Scientist: The surface in question belongs to a DUF4911 domain-containing protein, where a nanobody covers a patch of helices and neighbouring loops with a mix of aromatic, aliphatic and charged side chains.

The target sequence is: MKDKPQTIKATIASGFLDQYIEMLVPALKRKFDVKPGIEGSIFMESGGTDEMLIRFLSNDETAQDIFDFINSKWQFESEPQLIS

The starting nanobody is: DVQLVESGGGLVQAGGSLRLSCAASGFTLSDYTMYWGRQAPGKGREWVSGINLDGEYTAYASSVKGRFTISRDNAKNTLYLQMNNLKPEDTALYYCAKLQRVNGKSELYWGQGTQVTVSS

The predicted pose of the binder on its target:
Amino acid sequence: MKDKPQTIKATIASGFLDQYIEMLVPALKRKFDVKPGIEGSIFMESGGTDEMLIRFLSNDETAQDIFDFINSKWQFESEPQLIS
Amino acid sequence: DVQLVESGGGLVQAGGSLRLSCAASGFTLSDYTMYWGRQAPGKGREWVSGINLDGEYTAYASSVKGRFTISRDNAKNTLYLQMNNLKPEDTALYYCAKLQRVNGKSELYWGQGTQVTVSS
């Protein structure tokens, strides 16, 4: 199984990106041995939410495991999406 | 009714330790990312620490990293902040908070706070 670029899009409360990054980057490195890049959201004018893009290299099975892990252990404003 | 009640504050000498508690009622603690914040007299409220749903992953403001430890006991519906090596600049009213969504807007719901005073 070959690793490829994977993206998880998550919606979080505006202003909390740094806190999520500080929790998520070590968690993903420790549990899945991936080196995620996490990018800030494009600010949207509604709702007081930010979009967070979590990018890493993995096969599809590992990407699904990472998605399930993130979705089960952190609070999001809407359900995250795995975008391949 | 949603309620957050902080306790464990007090007067302590520099270098000392305190453990703060935040008793939650009216909601299930394990459904929420939880935070500690603080506010010194005449200053704005600042973020101190955050913790994920099951307590395995934490984040800290740089000013407290290595000295403070956030934890949660979801079975007791309680959040904690262990504060070690306290400094006079840690003097503040300390609050726990949950992140909630009200009318499409995300906001923090804060407790009433517990006072920590660190003397030199």

Colleague: Numbering runs sequentially along each chain, without an antibody scheme. The structures are models and the effects on binding are computed estimates, none tested by experiment.

Scientist: Binder D31, in CDR1, only grazes target Q75. Can the D31N candidate out-bind the starting design?

Colleague: No, it is predicted to tie, so the start remains the current lead. N31 is just as marginal a neighbour of Q75. Some contacts shift elsewhere, but the charge here seems to matter little.

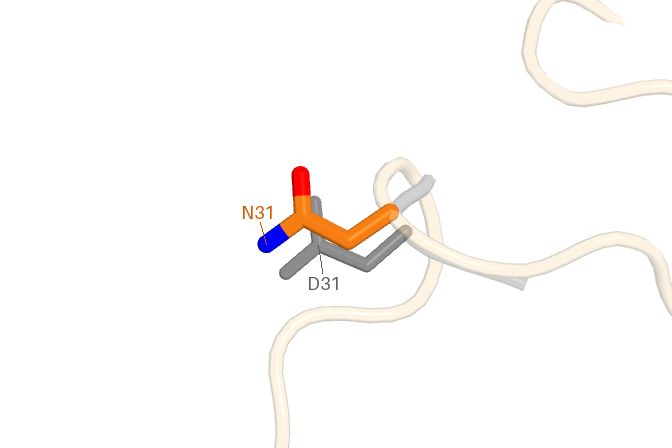
D31N, with no target residue near enough to draw; close-ups show the old side chain in gray, the new in orange and target residues in blue. The close-ups each come from a single predicted structure, whose polar contacts are dashed; the text follows the consensus of the predictions, so the two can differ.

Scientist: Binder E56, in CDR2, forms a salt bridge with target K73. If the current lead acquires E56Y, which way does binding move?

Colleague: Downward, the prediction says, so E56 stays. The candidate has no reliably modelled pose. Losing the charge pair could contribute, as could the bulk of the ring, but there are no new contacts to judge from.

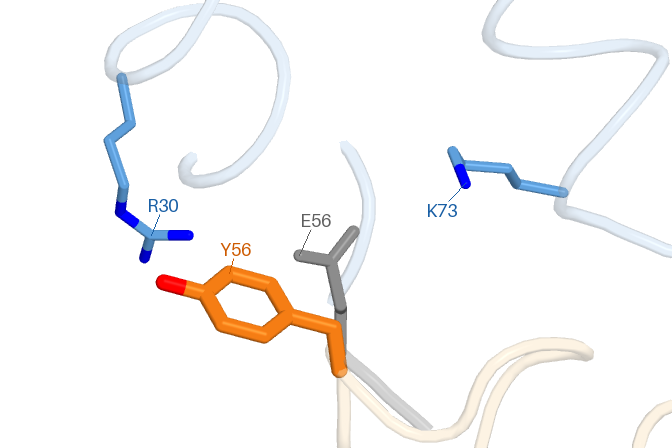
E56Y with target R30 and K73.

Scientist: Binder Y57, also in CDR2, lies against target M23, A27, R30, F69 and W74. Does Y57M make the binder less sticky?

Colleague: No, it is predicted to be about equally sticky, and Y57 is retained. The pose is different, though, with M57 against target F16, Q19, Y20 and M23. The tie therefore need not mean that methionine does the ring's job.

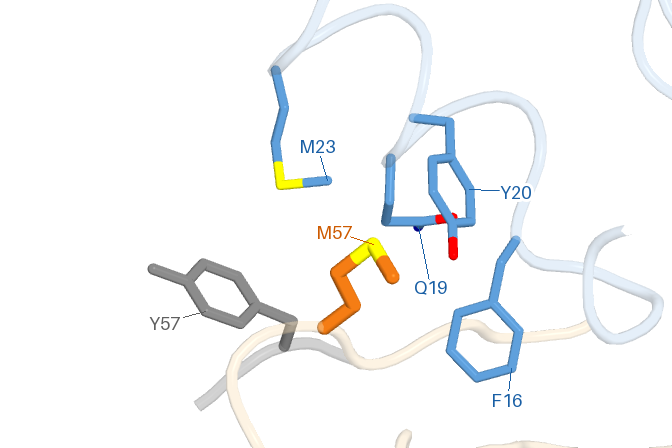
Y57M with target F16, Q19, Y20 and M23, the old binder laid onto the new pose.

Scientist: Binder G50, in CDR2, scarcely reaches target M23. Does G50K give the target a stronger partner?

Colleague: No, a far weaker one by prediction, and it is dropped. No dependable pose emerges. A long, charged lysine probably cannot be accommodated where there was no side chain at all.

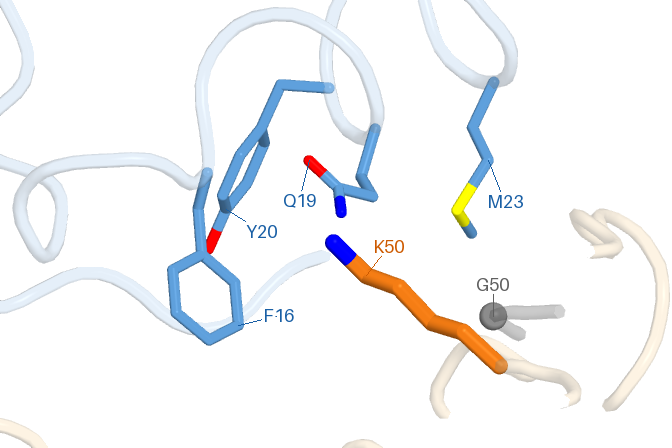
G50K with target F16, Q19, Y20 and M23.

Scientist: Binder L108, in CDR3, rests on target F16. Does L108V favour or disfavour binding?

Colleague: It favours predicted binding, and this candidate becomes the current lead. V108 itself makes no steady target contact in this model. Elsewhere, binder Y32 now meets target Q75, binder T33 hydrogen-bonds to that residue's backbone, and binder Y35 hydrogen-bonds to target Y20. The shorter side chain may let CDR1 settle closer.

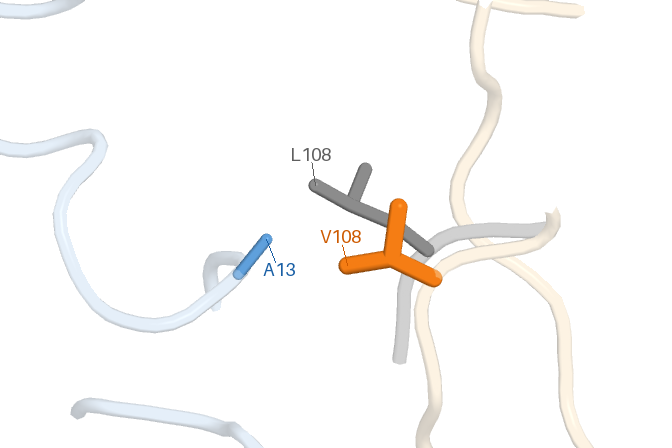
L108V with target A13, the old binder laid onto the new pose.

Scientist: Binder L99, in CDR3, now contacts target A13 and E77. I only have budget for mutations that improve binding. Does L99F qualify?

Colleague: It doesn't; predicted binding is flat, so L99 stays. F99 touches target A13 and F16, and its backbone hydrogen-bonds to Q75. Target Y20 swaps its hydrogen-bond partner from binder Y35 to T33, while binder L53 loses contact with Q75. The ring seems to fit, with gains and losses roughly cancelling.

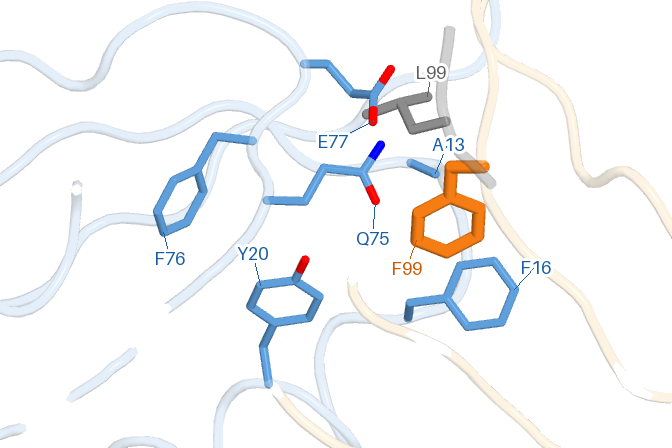
L99F with target A13, F16, Y20, Q75, F76 and E77.

Scientist: Back to binder G50 and its glancing contact with target M23. Can G50A out-bind the current lead?

Colleague: Yes, it is predicted to, and it is carried forward with L108V. The new methyl nestles against target Q19 and M23. Binder T33 takes over from Y35 in bonding to target Y20, and the backbone of binder L99 bonds to target Q75, although binder E56 loses its salt bridge and S106 its packing against target E77. I infer a small gap, with room for a methyl but not for lysine.

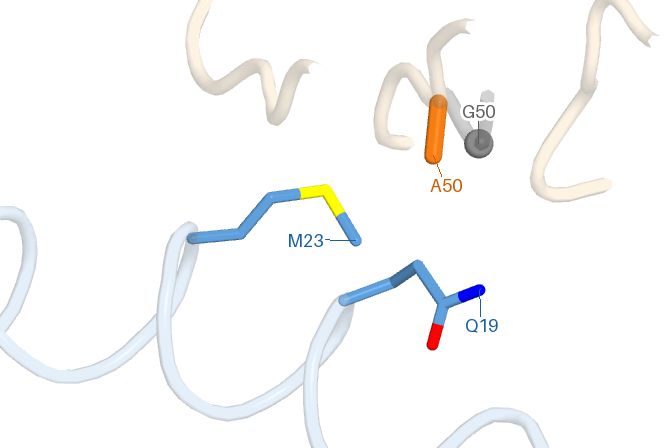
G50A with target Q19 and M23.

Scientist: Binder D31 still only brushes target Q75. Suppose this lead acquires D31N: where does binding go?

Colleague: Probably nowhere; the prediction stays flat and D31 is kept. N31 also hardly reaches Q75. A tie in both backgrounds suggests that acid and amide are interchangeable at this edge.

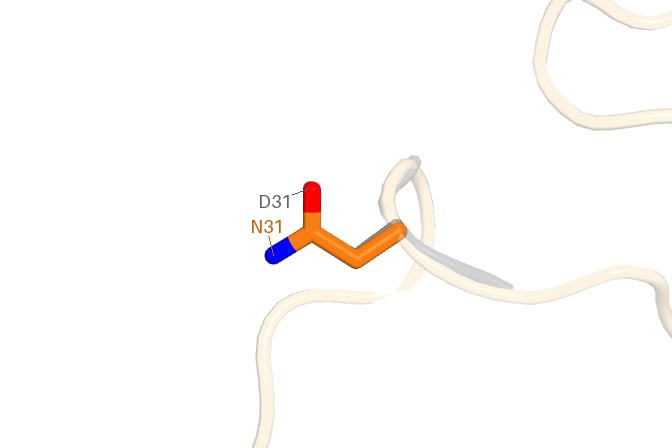
D31N, with no target residue close enough to show.

Scientist: Binder Y57 covers target M23, A27, R30, F69 and W74 in this lead too. With Y57M here, does the binder become less sticky?

Colleague: Yes, far less sticky in the prediction, so Y57 stays. The candidate cannot be placed with confidence. Flexible methionine probably cannot replace a broad ring on this patch, and the alternative pose behind the earlier tie may be unavailable with V108 and A50. A neutral result need not transfer between backgrounds.

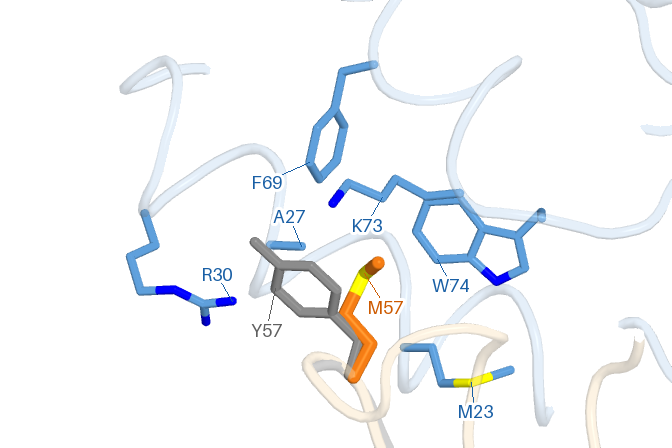
Y57M with target M23, A27, R30, F69, K73 and W74.

Scientist: Binder L99 now sits against target A13 and F16, with its backbone bonded to Q75. Does L99I make a stronger partner than the current lead?

Colleague: Yes, a stronger one as modelled, and I99 joins the current lead. It keeps the same contacts, while binder S106 gains packing against target E77 and binder R101 loses its salt bridge to it. Those changes don't clearly explain the gain. Isoleucine branches nearer the backbone than leucine or phenylalanine, which may suit the shape of this loop.

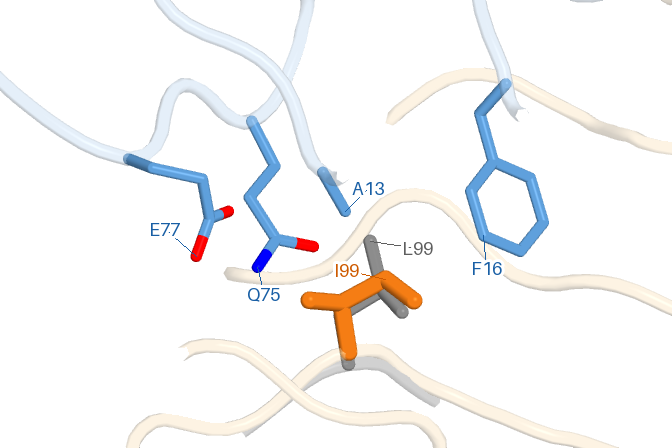
L99I with target A13, F16, Q75 and E77.

Scientist: Binder T58, in CDR2, skims target E22 and M23. Comment on whether T58N favours or disfavours binding.

Colleague: It is predicted to do neither, and the lead is unchanged. N58 remains on the fringe of the same residues, so exchanging small polar side chains probably alters little that the target senses.

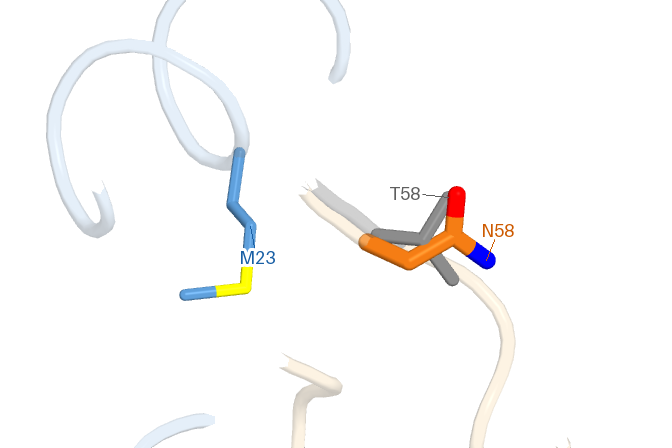
T58N with target M23.

Scientist: Binder A59, next along CDR2, sits against target Q19 and E22. Does A59L earn a place in my budget?

Colleague: It doesn't; predicted binding drops sharply. L59 reaches target M23 as well as Q19 and E22, but binder A50 loses contact with Q19, binder Y60 loses its backbone bond to E22, and binder T33 no longer packs against target Y20. Leucine seems to act as a wedge, gaining contact at its neighbours' expense.

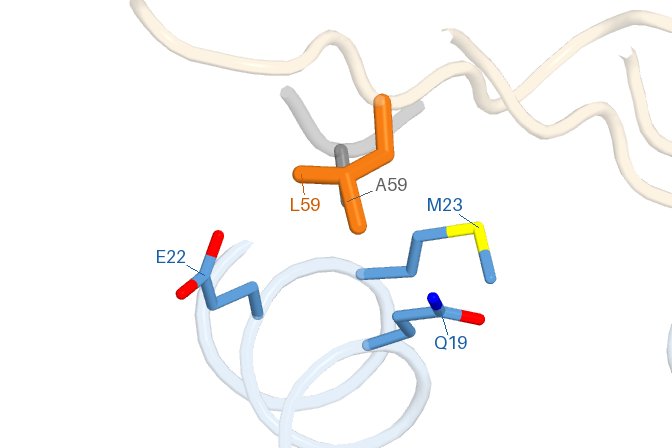
A59L with target Q19, E22 and M23.

Scientist: Binder N52, in CDR2, hydrogen-bonds to the backbone of target K73 and leans on W74. Can N52L out-bind the current lead?

Colleague: No, it is predicted to fall far short and is set aside. Its pose is uncertain. Leucine is similar in size, but its side chain cannot hydrogen-bond, so the amide's link to the target backbone is probably what matters.

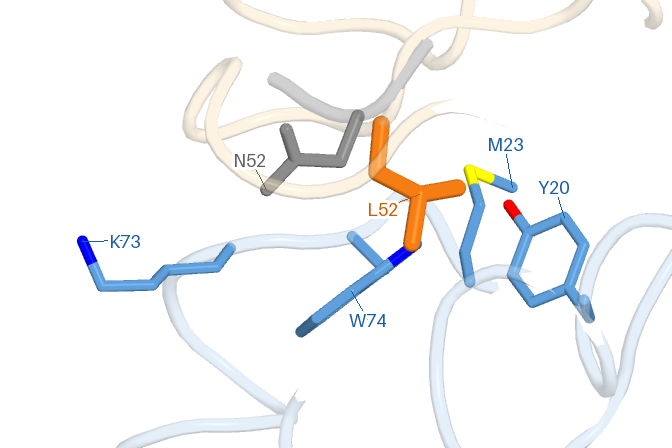
N52L with target Y20, M23, K73 and W74, the variant laid onto the earlier design's pose.

Scientist: Binder L53, in the same loop, contacts target K73 and W74 and shares a backbone-to-backbone hydrogen bond with K73. Which direction would binding take with L53P?

Colleague: Steeply downward, by prediction, so L53 stays. P53 makes only faint contact with target K73, W74 and Q75. Despite some new packing elsewhere, binder T33 loses its bonds to target Y20 and the Q75 backbone. Proline lacks a backbone NH and restricts loop shape, which plausibly breaks the pairing with K73.

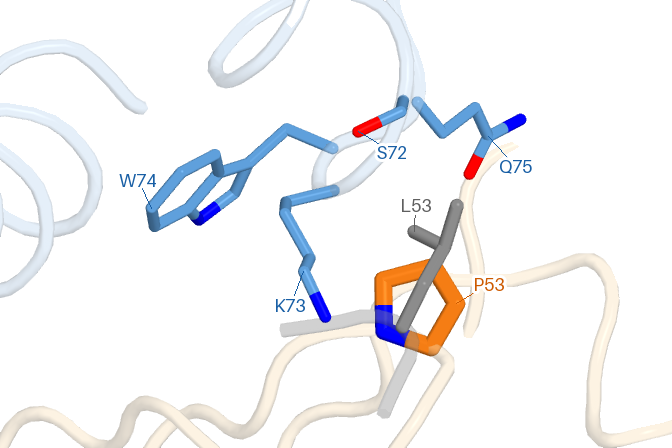
L53P with target S72, K73, W74 and Q75.

Scientist: Binder K105, in CDR3, lies against target G47. Is the binder less sticky with K105R?

Colleague: No, it is expected to be about as sticky, and K105 remains. R105 rests on the same glycine. Both side chains are long and positive, and arginine apparently finds no extra partner.

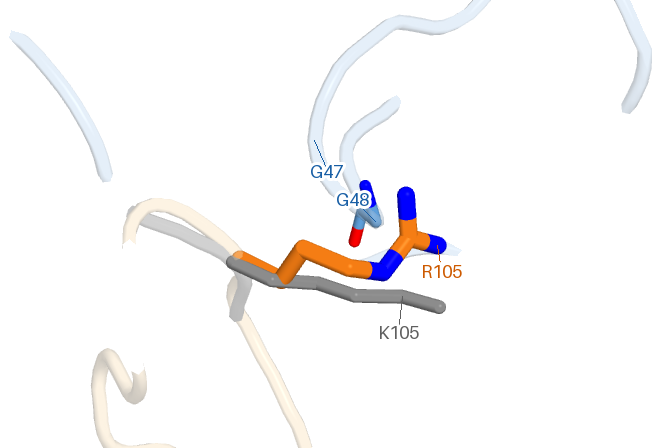
K105R with target G47 and G48.

Scientist: Binder Y57 currently spans target M23, A27, F69 and W74. Does Y57W offer the target a stronger partner?

Colleague: No, a much weaker one in the prediction, so it is not kept. The pose shifts: W57 hydrogen-bonds to the backbone of target Q19 and contacts Q19, Y20, M23 and W74, leaving A27 and F69. Binder Y35 and R45 gain contacts, but T33 loses bonds to target Y20 and Q75. Together with methionine, this suggests that the site suits tyrosine's particular size and shape.

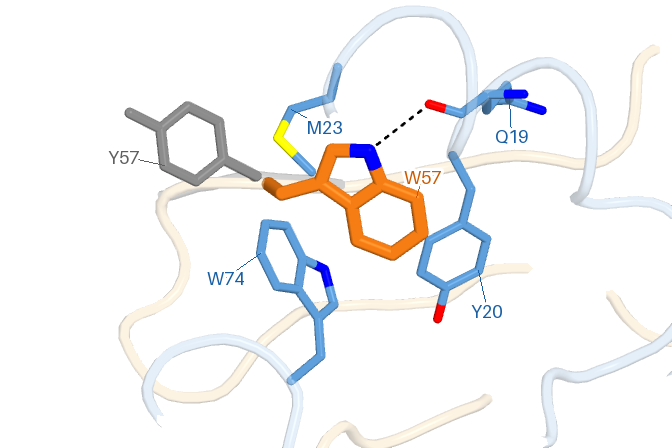
Y57W with target Q19, Y20, M23 and W74, the old binder laid onto the new pose.

Scientist: Binder T33, in CDR1, touches target Y20 and hydrogen-bonds with both Y20 and Q75. Does T33F favour or disfavour binding?

Colleague: It strongly disfavours predicted binding, and T33 stays. F33 contacts target Y20, M23, W74 and Q75 and keeps its own backbone bond to Q75, but the hydroxyl's bonds are gone. Binder N52 and L53 also lose their bonds to the backbone of target K73. The ring probably crowds CDR2 out of position.

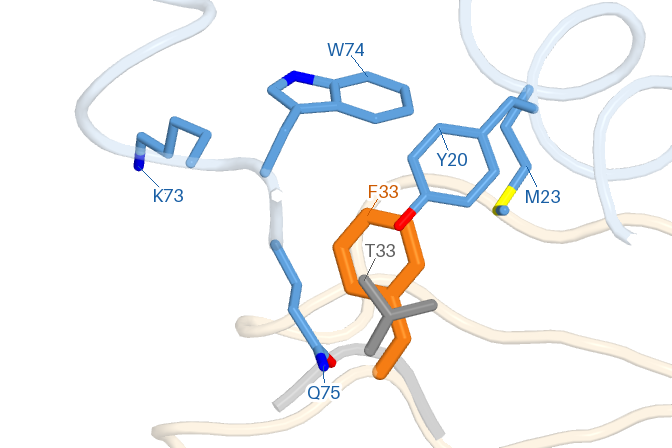
T33F with target Y20, M23, K73, W74 and Q75.

Scientist: Which candidate is best overall?

Colleague: The one carrying L108V, G50A and L99I. It is predicted to bind far better than the start, and its interface is modelled with confidence.

Its sequence is: DVQLVESGGGLVQAGGSLRLSCAASGFTLSDYTMYWGRQAPGKGREWVSAINLDGEYTAYASSVKGRFTISRDNAKNTLYLQMNNLKPEDTALYYCAKIQRVNGKSEVYWGQGTQVTVSS

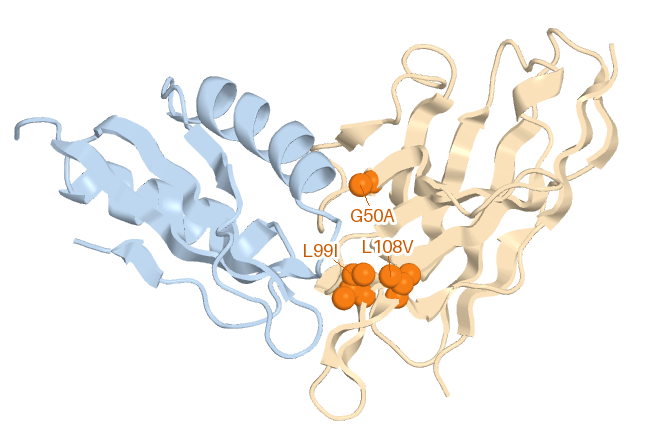
The whole final complex, with the target pale blue, the binder pale orange and the side chains changed by G50A, L99I and L108V as orange spheres.

Scientist: So what does this target want from a binder?

Colleague: The predictions favour hydrogen bonds along target K73 to Q75, supported by closely fitted packing. On the binder, that means threonine at 33, which also bonds to target Y20, asparagine at 52, and a backbone at 53 free to pair with target K73. Tyrosine at binder 57 covers the hydrophobic patch of target M23, A27, F69 and W74.

Against the target helix bearing Q19, E22 and M23, they favour small side chains, with alanine at binder 50 and 59, while binder Y60 and K65 hold E22 through a backbone bond and a salt bridge. Around target A13 and F16, they favour compact, branched hydrophobic residues: isoleucine at binder 99 and valine at 108, which does touch F16 in the final model.

Binder positions 31, 58 and 105 tolerate the conservative mutations tried. The predictions argue against large side chains at 33, 50 and 59, leucine at 52, proline at 53, tyrosine in place of E56, and methionine or tryptophan at 57. A residue that touches more of this target can still lower predicted binding when its neighbours lose their hydrogen bonds.